Interviewer: The target is a co-chaperone DjlA N-terminal domain-containing protein from Rhodobacterales: MIRVNILQRNNKDKGGPPLPDLPHALTPEDCLIAVMMTVSLSDGQIRTSELLRIEEIVDHLPVFASYDADRIKQVSQTVFDLMSEEDGLDALFGLVRENLPNHLWETAYAMACDVAAADAVMREGELRLLEEIRYELNIDRLHAAAIERGARARHMTL

The starting design is a 64-residue minibinder: MTEEEKENLKEVEKAIDEIVRVKGKITPEQREELREILAKYIEQGIEGFPELLDGLFKFFKKLR

The predicted pose of the binder on its target:
């Protein structure tokens, strides 16, 4: 699992430099993208369909109309570094709750479901992560079920 | 070439085919650029995720 905390194991020897700094403030758009990236990183294997879905969402949805895509590298590095740490995912969700307006918490969950459904098969690691997102963003269980089912329906093929 | 290199090439070409199916036809030059991005990621593994995502976003921006 990508949750191995390599930095904790390597950092103990020197009382050494702090972990890489998180951005002082994530924008709401950064938070939405970060949540989507956690899905792609959740089972240690990145799929082309998930990357295409993330790019499509960022390219097309109105919430990203003014987003600076040059931020993608920094946001993805931050998410990757955190998911490599013990408790790093908890820290990420803390930042999301702090910086993403509450009315977009279900939106973040919906986007995560769309990424997870991108190749029509949701994998066990992704399902566990979606449950964690639901819990961390306080999403009603019935709303979460409806959102997930809607995402699956939209990604069916002929 | 080694069996691993053969498998990596097949994986890259499969990913390119999937991208073309979704995004439409690309030129041979664009296909080679995409191949380089994906092959670099395959060599780096998961630690290359930020470079992969940045590279793909920039590639798709130029495609449009």
């Amino acid at each position: 699992m990508i949750r191995v905390n390599i930095l904790q194991r390597n950092n103990k020897d020197k009382g050494g430099p702090p972990l890489p700094d998180l951005p002082h403030a994530l924008t709401p758009e950064d938070c939405l993208i970060a949540v989507m990236m956690t899905v792609s990183l959740s089972d240690g294997q990145i799929r082309t369909s998930e990357l295409l879905r993330i790019e499509e969402i960022v390219d097309h949805l109105p919430v990203f109309a003014s987003y600076d895509a040059d931020r993608i590298k920094q946001v993805s590095q931050t998410v990757f570094d955190l998911m490599s740490e013990e408790d790093g995912l908890d820290a990420l969700f803390g930042l999301v709750r702090e910086n993403l307006p509450n009315h977009l918490w279900e939106t973040a969950y919906a986007m995560a479901c769309d990424v997870a459904a991108a190749d029509a098969v949701m994998r066990e690691g992704e399902l566990r992560l979606l449950e964690e997102i639901r819990y961390e963003l306080n999403i009603d269980r019935l709303h979460a079920a409806a959102i997930e089912r809607g995402a699956r329906a939209r990604h069916m093929t002929l | 070439m080694t069996e691993e290199e053969k498998e990596n090439l097949k994986e890259v070409e499969k990913a390119i085919d999937e991208i073309v199916r979704v995004k439409g036809k690309i030129t041979p030059e664009q296909r080679e650029e995409l191949r380089e991005i994906l092959a670099k990621y395959i060599e780096q593994g998961i630690e290359g995720f930020p470079e992969l995502l940045d590279g793909l976003f920039k590639f798709f921006k130029k495609l449009r």

Where do they meet?

Designer: On a mostly helical surface of the target, where hydrophobic residues such as Met37, Leu41, Ile46, Leu51, Leu52, Ile72 and Phe80 lie beside polar Thr48, Glu55, Asp59 and Lys73. The binder faces it mainly with its first and third helices. Every structure and outcome here is computed, not measured.

Interviewer: What happens to binding with the binder edits isoleucine 46 to leucine and leucine 53 to methionine?

Designer: It likely goes up, making this the best design so far. Both sit in the third helix. Leu46 keeps the target's Ile46 and trades its Leu41 and Phe80 for Gly44. Met53 keeps the target's Met37 and trades Ile72 for Leu51 and Ser76. Flexible methionine may fit this hydrophobic surface better, but either edit could be responsible.

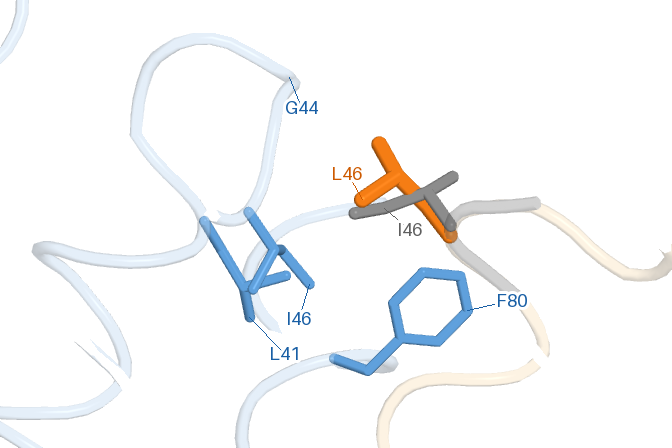
Isoleucine 46 to leucine, old side chain gray and new orange, with target Leu41, Gly44, Ile46 and Phe80 in blue. The close-ups each come from a single predicted structure, whose polar contacts are dashed; the discussion ignores those that don't recur across predictions.

Interviewer: Rank alanine 15 to glutamate, leucine 46 to histidine, phenylalanine 49 to asparagine and phenylalanine 60 to histidine against the best design so far.

Designer: The earlier design is predicted to bind far more strongly, and the variant has no reliable placement. Three hydrophobic side chains turn polar, including Phe49, which covered the target's Met37, Leu41, Ile46 and Ser76. Losing that cover plausibly hurts.

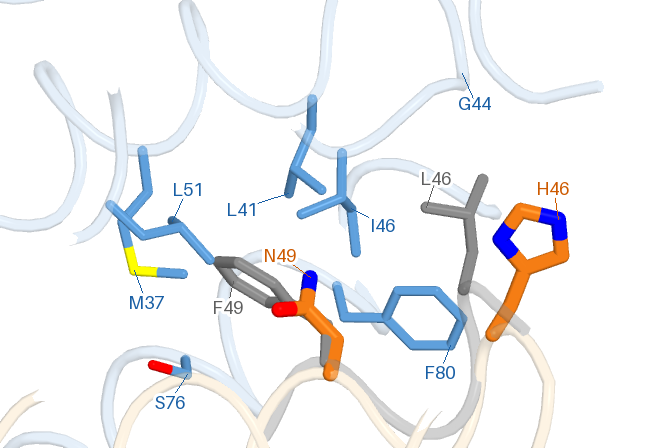
Phenylalanine 49 to asparagine and leucine 46 to histidine, with target Met37, Leu41, Gly44 and Ile46.

Interviewer: Which way does affinity move with glutamate 47 to isoleucine, proline 50 to threonine, phenylalanine 57 to tryptophan and arginine 64 to tryptophan?

Designer: Sharply downward, in the prediction. Trp64 loses arginine's salt bridges to the target's Glu55 and Asp59, and Ile47 only grazes its Phe80. Trp57 keeps the same neighbors, and Thr50 adds a hydrogen bond to the target's Gln77. The lost charge pairs or the loss of proline's rigidity may outweigh that bond.

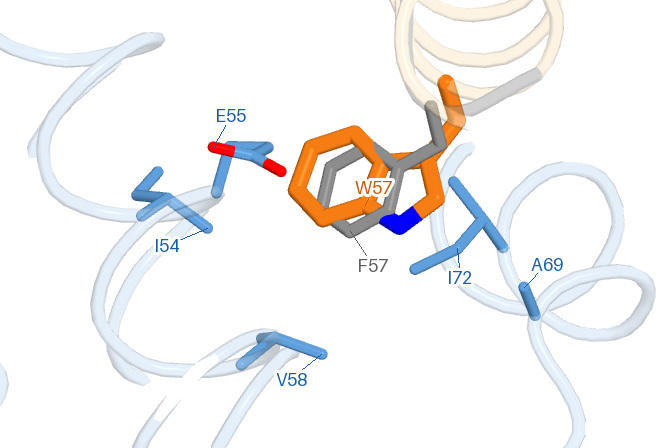
Phenylalanine 57 to tryptophan, with target Ile54, Glu55, Val58 and Ile72.

Interviewer: Would the binder hold more firmly with isoleucine 19 to valine, proline 50 to histidine, aspartate 54 to asparagine and arginine 64 to histidine?

Designer: No, it is expected to hold much less firmly. His50 hydrogen-bonds to the target's Gln77 and Asn54 stays against its Lys73, but His64 forms neither salt bridge. In the first helix, Val19 and Glu18 lose the target's Thr48, while Val22 and Lys23 lose its Leu52, suggesting that helix sits less well.

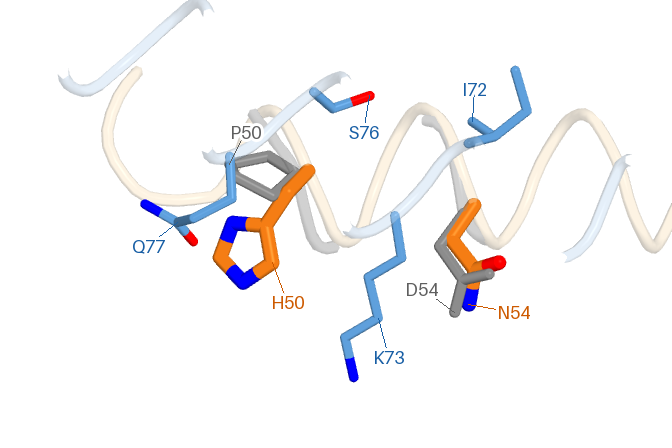
Proline 50 to histidine and aspartate 54 to asparagine, with target Lys73, Ser76 and Gln77.

Interviewer: What is your estimate for glutamate 18 to threonine with isoleucine 19 to valine?

Designer: They weaken binding, by this estimate. Both shorter side chains touch the target's Leu52 but miss its Thr48, and the binder's Lys23 slips off that leucine. The first helix seems to need the reach of the originals.

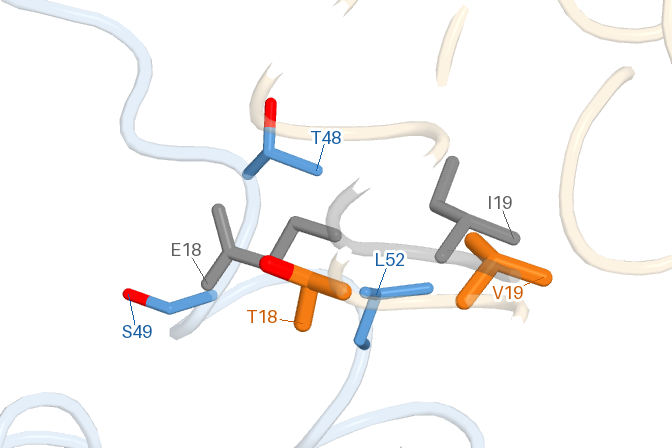
Glutamate 18 to threonine and isoleucine 19 to valine, with target Thr48, Ser49 and Leu52.

Interviewer: Evaluate valine 22 to isoleucine, phenylalanine 49 to tryptophan, lysine 58 to glutamate and arginine 64 to tyrosine.

Designer: This design probably underperforms by a wide margin. Ile22 still meets the target's Leu52, but Trp49 trades the target's Ile46 for Phe80, and the binder's Met53 loses Met37, perhaps crowded by the larger ring. Tyr64 touches the target's Asp59 without a salt bridge, and Glu58 gives up a faint contact with its like-charged Asp70.

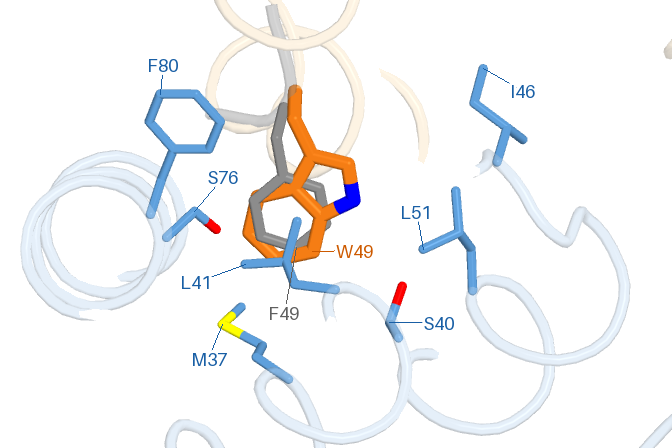
Phenylalanine 49 to tryptophan, with target Met37, Leu41, Ile46, Ser76 and Phe80.

Interviewer: What happens with alanine 15 to serine, leucine 38 to phenylalanine, tyrosine 41 to phenylalanine and arginine 64 to lysine?

Designer: Binding likely goes up, and all four carry forward in the best design so far. Ser15 hydrogen-bonds to the target's Thr48, which alanine only brushed. In the second helix, Phe38 just reaches that threonine and Phe41 stays against the target's Ile46. Lys64 keeps the salt bridge to Asp59, though not Glu55. The new hydrogen bond is a plausible contributor, but no edit is isolated.

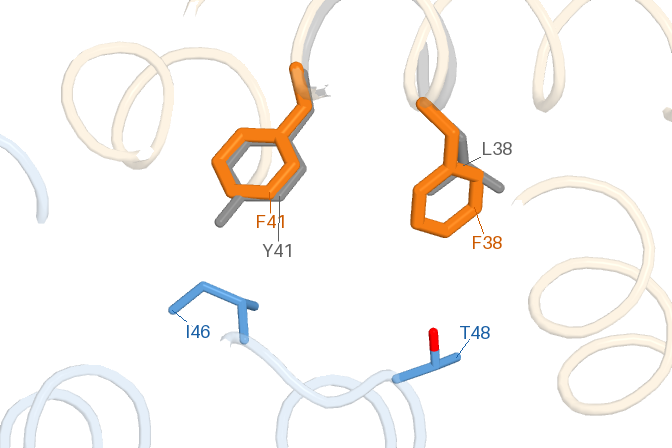
Tyrosine 41 to phenylalanine and leucine 38 to phenylalanine, with target Ile46 and Thr48.

Interviewer: How does glutamate 47 to proline with glutamate 51 to aspartate rank?

Designer: It looks equivalent in the prediction, so neither edit is kept. Pro47 rests on the target's Phe80 as glutamate did, and proline is often tolerated near the start of a helix. Asp51 turns a simple contact with the target's Lys73 into a salt bridge, with no evident gain.

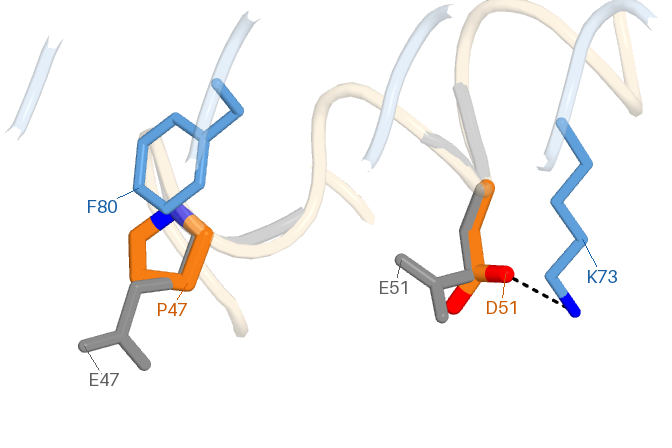
Glutamate 47 to proline and glutamate 51 to aspartate, with target Lys73 and Phe80.

Interviewer: Where does affinity go with phenylalanine 38 to tyrosine and proline 50 to leucine?

Designer: Steeply downward, as modelled. Tyr38 hydrogen-bonds to the target's Thr48 and Leu50 adds its Phe80, yet the binder's Leu46 loses the target's Gly44 and Ile46, and Phe49 loses Ser76. New contacts also appear at the target's N terminus. The added bulk may push the third helix out of position.

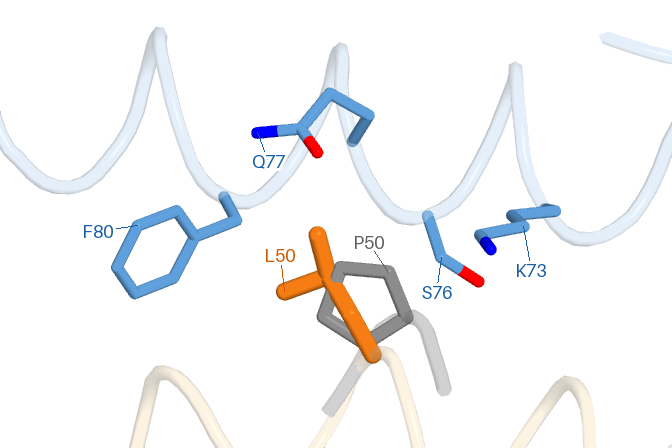
Proline 50 to leucine, with target Ser76, Gln77 and Phe80.

Interviewer: Would phenylalanine 38 to leucine, phenylalanine 41 to tyrosine, leucine 46 to methionine and phenylalanine 57 to glutamate give a firmer hold?

Designer: No, a looser one is predicted. The first two restore starting residues, and Met46 adds the target's Leu41. Phe57 lay across the target's Ile54, Glu55, Val58 and Ile72, whereas Glu57 touches only Ala69 and Ile72. A charge seems ill suited to that largely hydrophobic patch, although the reversions may also cost something.

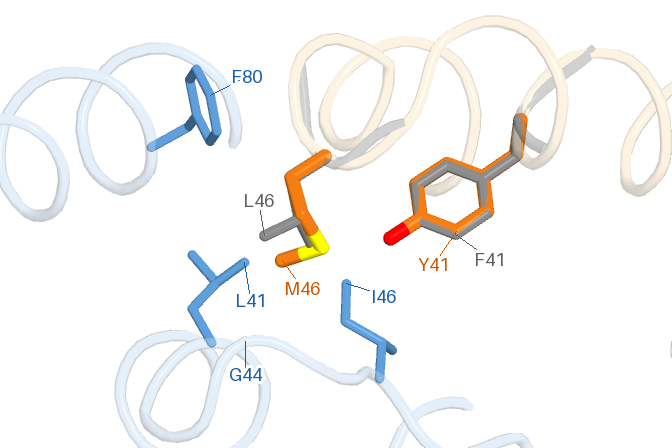
Leucine 46 to methionine and phenylalanine 41 to tyrosine, with target Leu41, Gly44 and Ile46.

Interviewer: Do proline 28 to glutamate and glutamate 51 to aspartate strengthen, weaken or preserve binding?

Designer: They preserve it, by this estimate, and are not adopted. Position 28, in the second helix, has no lasting target contact either way. Asp51 again pairs with the target's Lys73, perhaps gaining little because water competes for such charges.

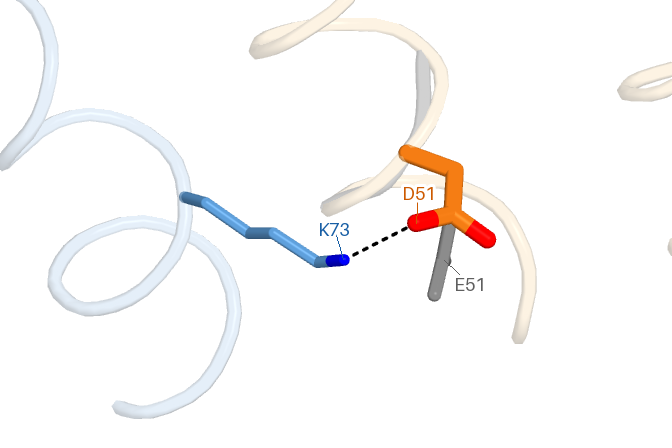
Glutamate 51 to aspartate, with target Lys73.

Interviewer: Evaluate lysine 23 to methionine, leucine 52 to isoleucine, leucine 56 to alanine and phenylalanine 57 to asparagine.

Designer: It probably falls far short, and its position on the target is uncertain. Lys23 supplied a salt bridge to the target's Glu55, and both leucines leaned on its Leu51. Removing that charge while shrinking two hydrophobic side chains may leave too little to seat the binder.

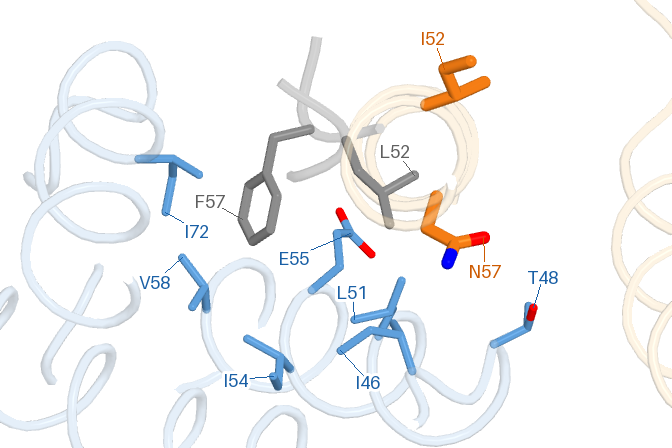
Phenylalanine 57 to asparagine and leucine 52 to isoleucine, laid onto the earlier design's pose, with target Leu51, Ile54, Val58 and Ile72.

Interviewer: What happens with lysine 14 to glutamate, glutamate 18 to isoleucine, lysine 25 to proline and methionine 53 to isoleucine?

Designer: Binding likely drops greatly, with no dependable model of the complex. Neither lysine held the target, but Glu18 lay against its Thr48 and Ser49, and Met53 against its Met37, Leu51 and Ser76. Branched isoleucine may fit those spots poorly, or proline may distort the binder's loop.

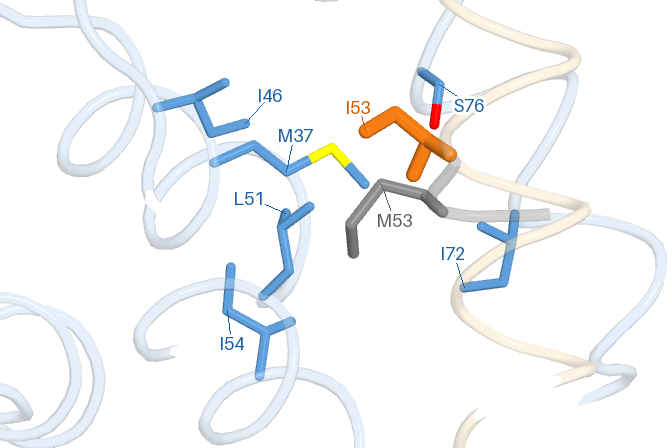
Methionine 53 to isoleucine, with target Met37, Leu51 and Ser76.

Interviewer: Rank glutamate 18 to glutamine, lysine 23 to methionine, phenylalanine 57 to asparagine and phenylalanine 60 to asparagine.

Designer: The best design so far appears far stronger, and the variant cannot be placed with confidence. It lacks the Lys23 charge and both rings beside the target's Glu55, including Phe60, which also covered the target's Leu52. Small, polar asparagines presumably cannot replace that surface.

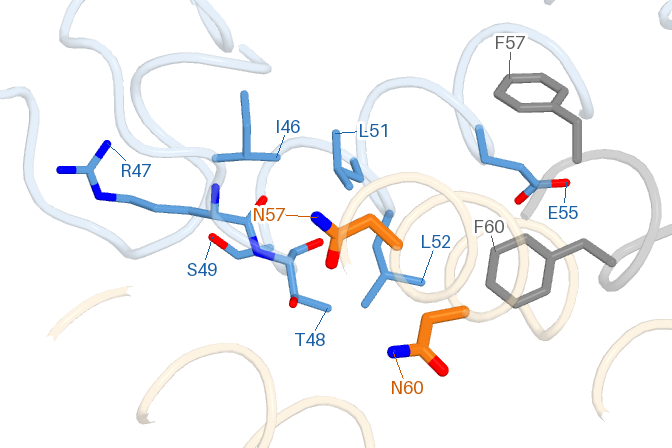
Phenylalanines 57 and 60 to asparagine, laid onto the earlier design's pose, with target Leu52, Ile54 and Glu55.

Interviewer: Which way does affinity move with isoleucine 19 to methionine, aspartate 54 to leucine, phenylalanine 57 to valine and lysine 58 to arginine?

Designer: Far downward, in the prediction. Leu54 adds the target's Asp70 and Ile72, and Arg58 forms a salt bridge with that aspartate. But Val57 loses the target's Ile54, Glu55 and Val58, Met19 and Glu18 lose its Thr48, and Val22 loses its Leu52. Hydrophobicity without size may be insufficient at 57.

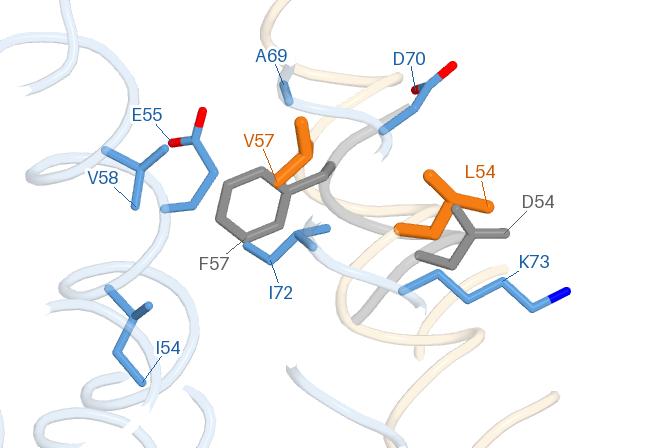
Phenylalanine 57 to valine and aspartate 54 to leucine, with target Ile54, Val58, Asp70, Ile72 and Lys73.

Interviewer: Would glutamate 47 to proline with phenylalanine 60 to leucine hold more firmly?

Designer: No, about as firmly as before, by prediction, so nothing changes. Pro47 keeps the target's Phe80, and Leu60 keeps its Leu52 and Glu55. An aromatic ring seems optional at 60.

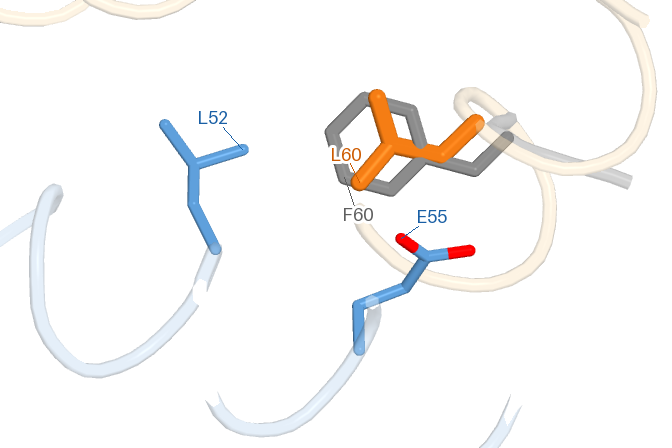
Phenylalanine 60 to leucine, with target Leu52 and Glu55.

Interviewer: And your estimate for alanine 39 to leucine with glutamate 51 to aspartate?

Designer: Binding is predicted to be preserved, and the edits are set aside. Neither residue at 39, in the second helix, engages the target steadily. The salt bridge from Asp51 to the target's Lys73 returns, again without apparent benefit.

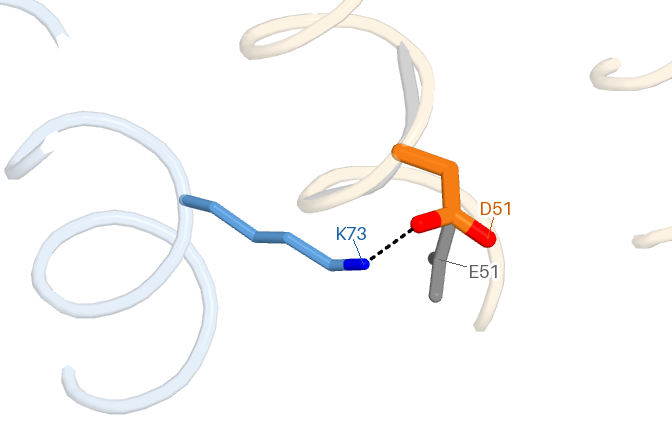
Glutamate 51 to aspartate, with target Lys73.

Interviewer: Which design is best overall?

Designer: The one carrying Ser15, Phe38, Phe41, Leu46, Met53 and Lys64, which has a confidently modelled interface and is predicted to bind better than the start: MTEEEKENLKEVEKSIDEIVRVKGKITPEQREELREIFAKFIEQGLEGFPELMDGLFKFFKKLK

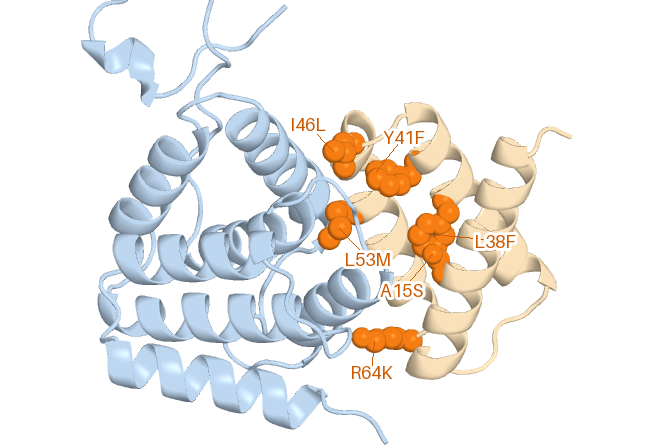
The final complex, target pale blue and binder pale orange, with side chains that differ from the start as orange spheres.

Interviewer: What does this target want from a binder?

Designer: With the caution that edits come in groups, the predictions favor a hydrophobic third helix. That means Phe49 over the target's Met37 and Leu41, Phe57 across its Ile54, Val58 and Ile72, and Leu46, Leu52, Met53 and Leu56 around them. Binder position 60 accepts phenylalanine or leucine, and every design replacing Pro50 fares far worse.

In the first helix, they favor Ser15, Glu18 and Ile19 against the target's Thr48, with Ile19 and Val22 on its Leu52. Positive charges at binder positions 23 and 64 suit the target's Glu55 and Asp59, while 47 and 51 allow some freedom. The predictions argue against polar residues at 49, 57 and 60, shrinking 19 or 57, enlarging 49, and gaining a hydrogen bond or salt bridge at the expense of the hydrophobic fit.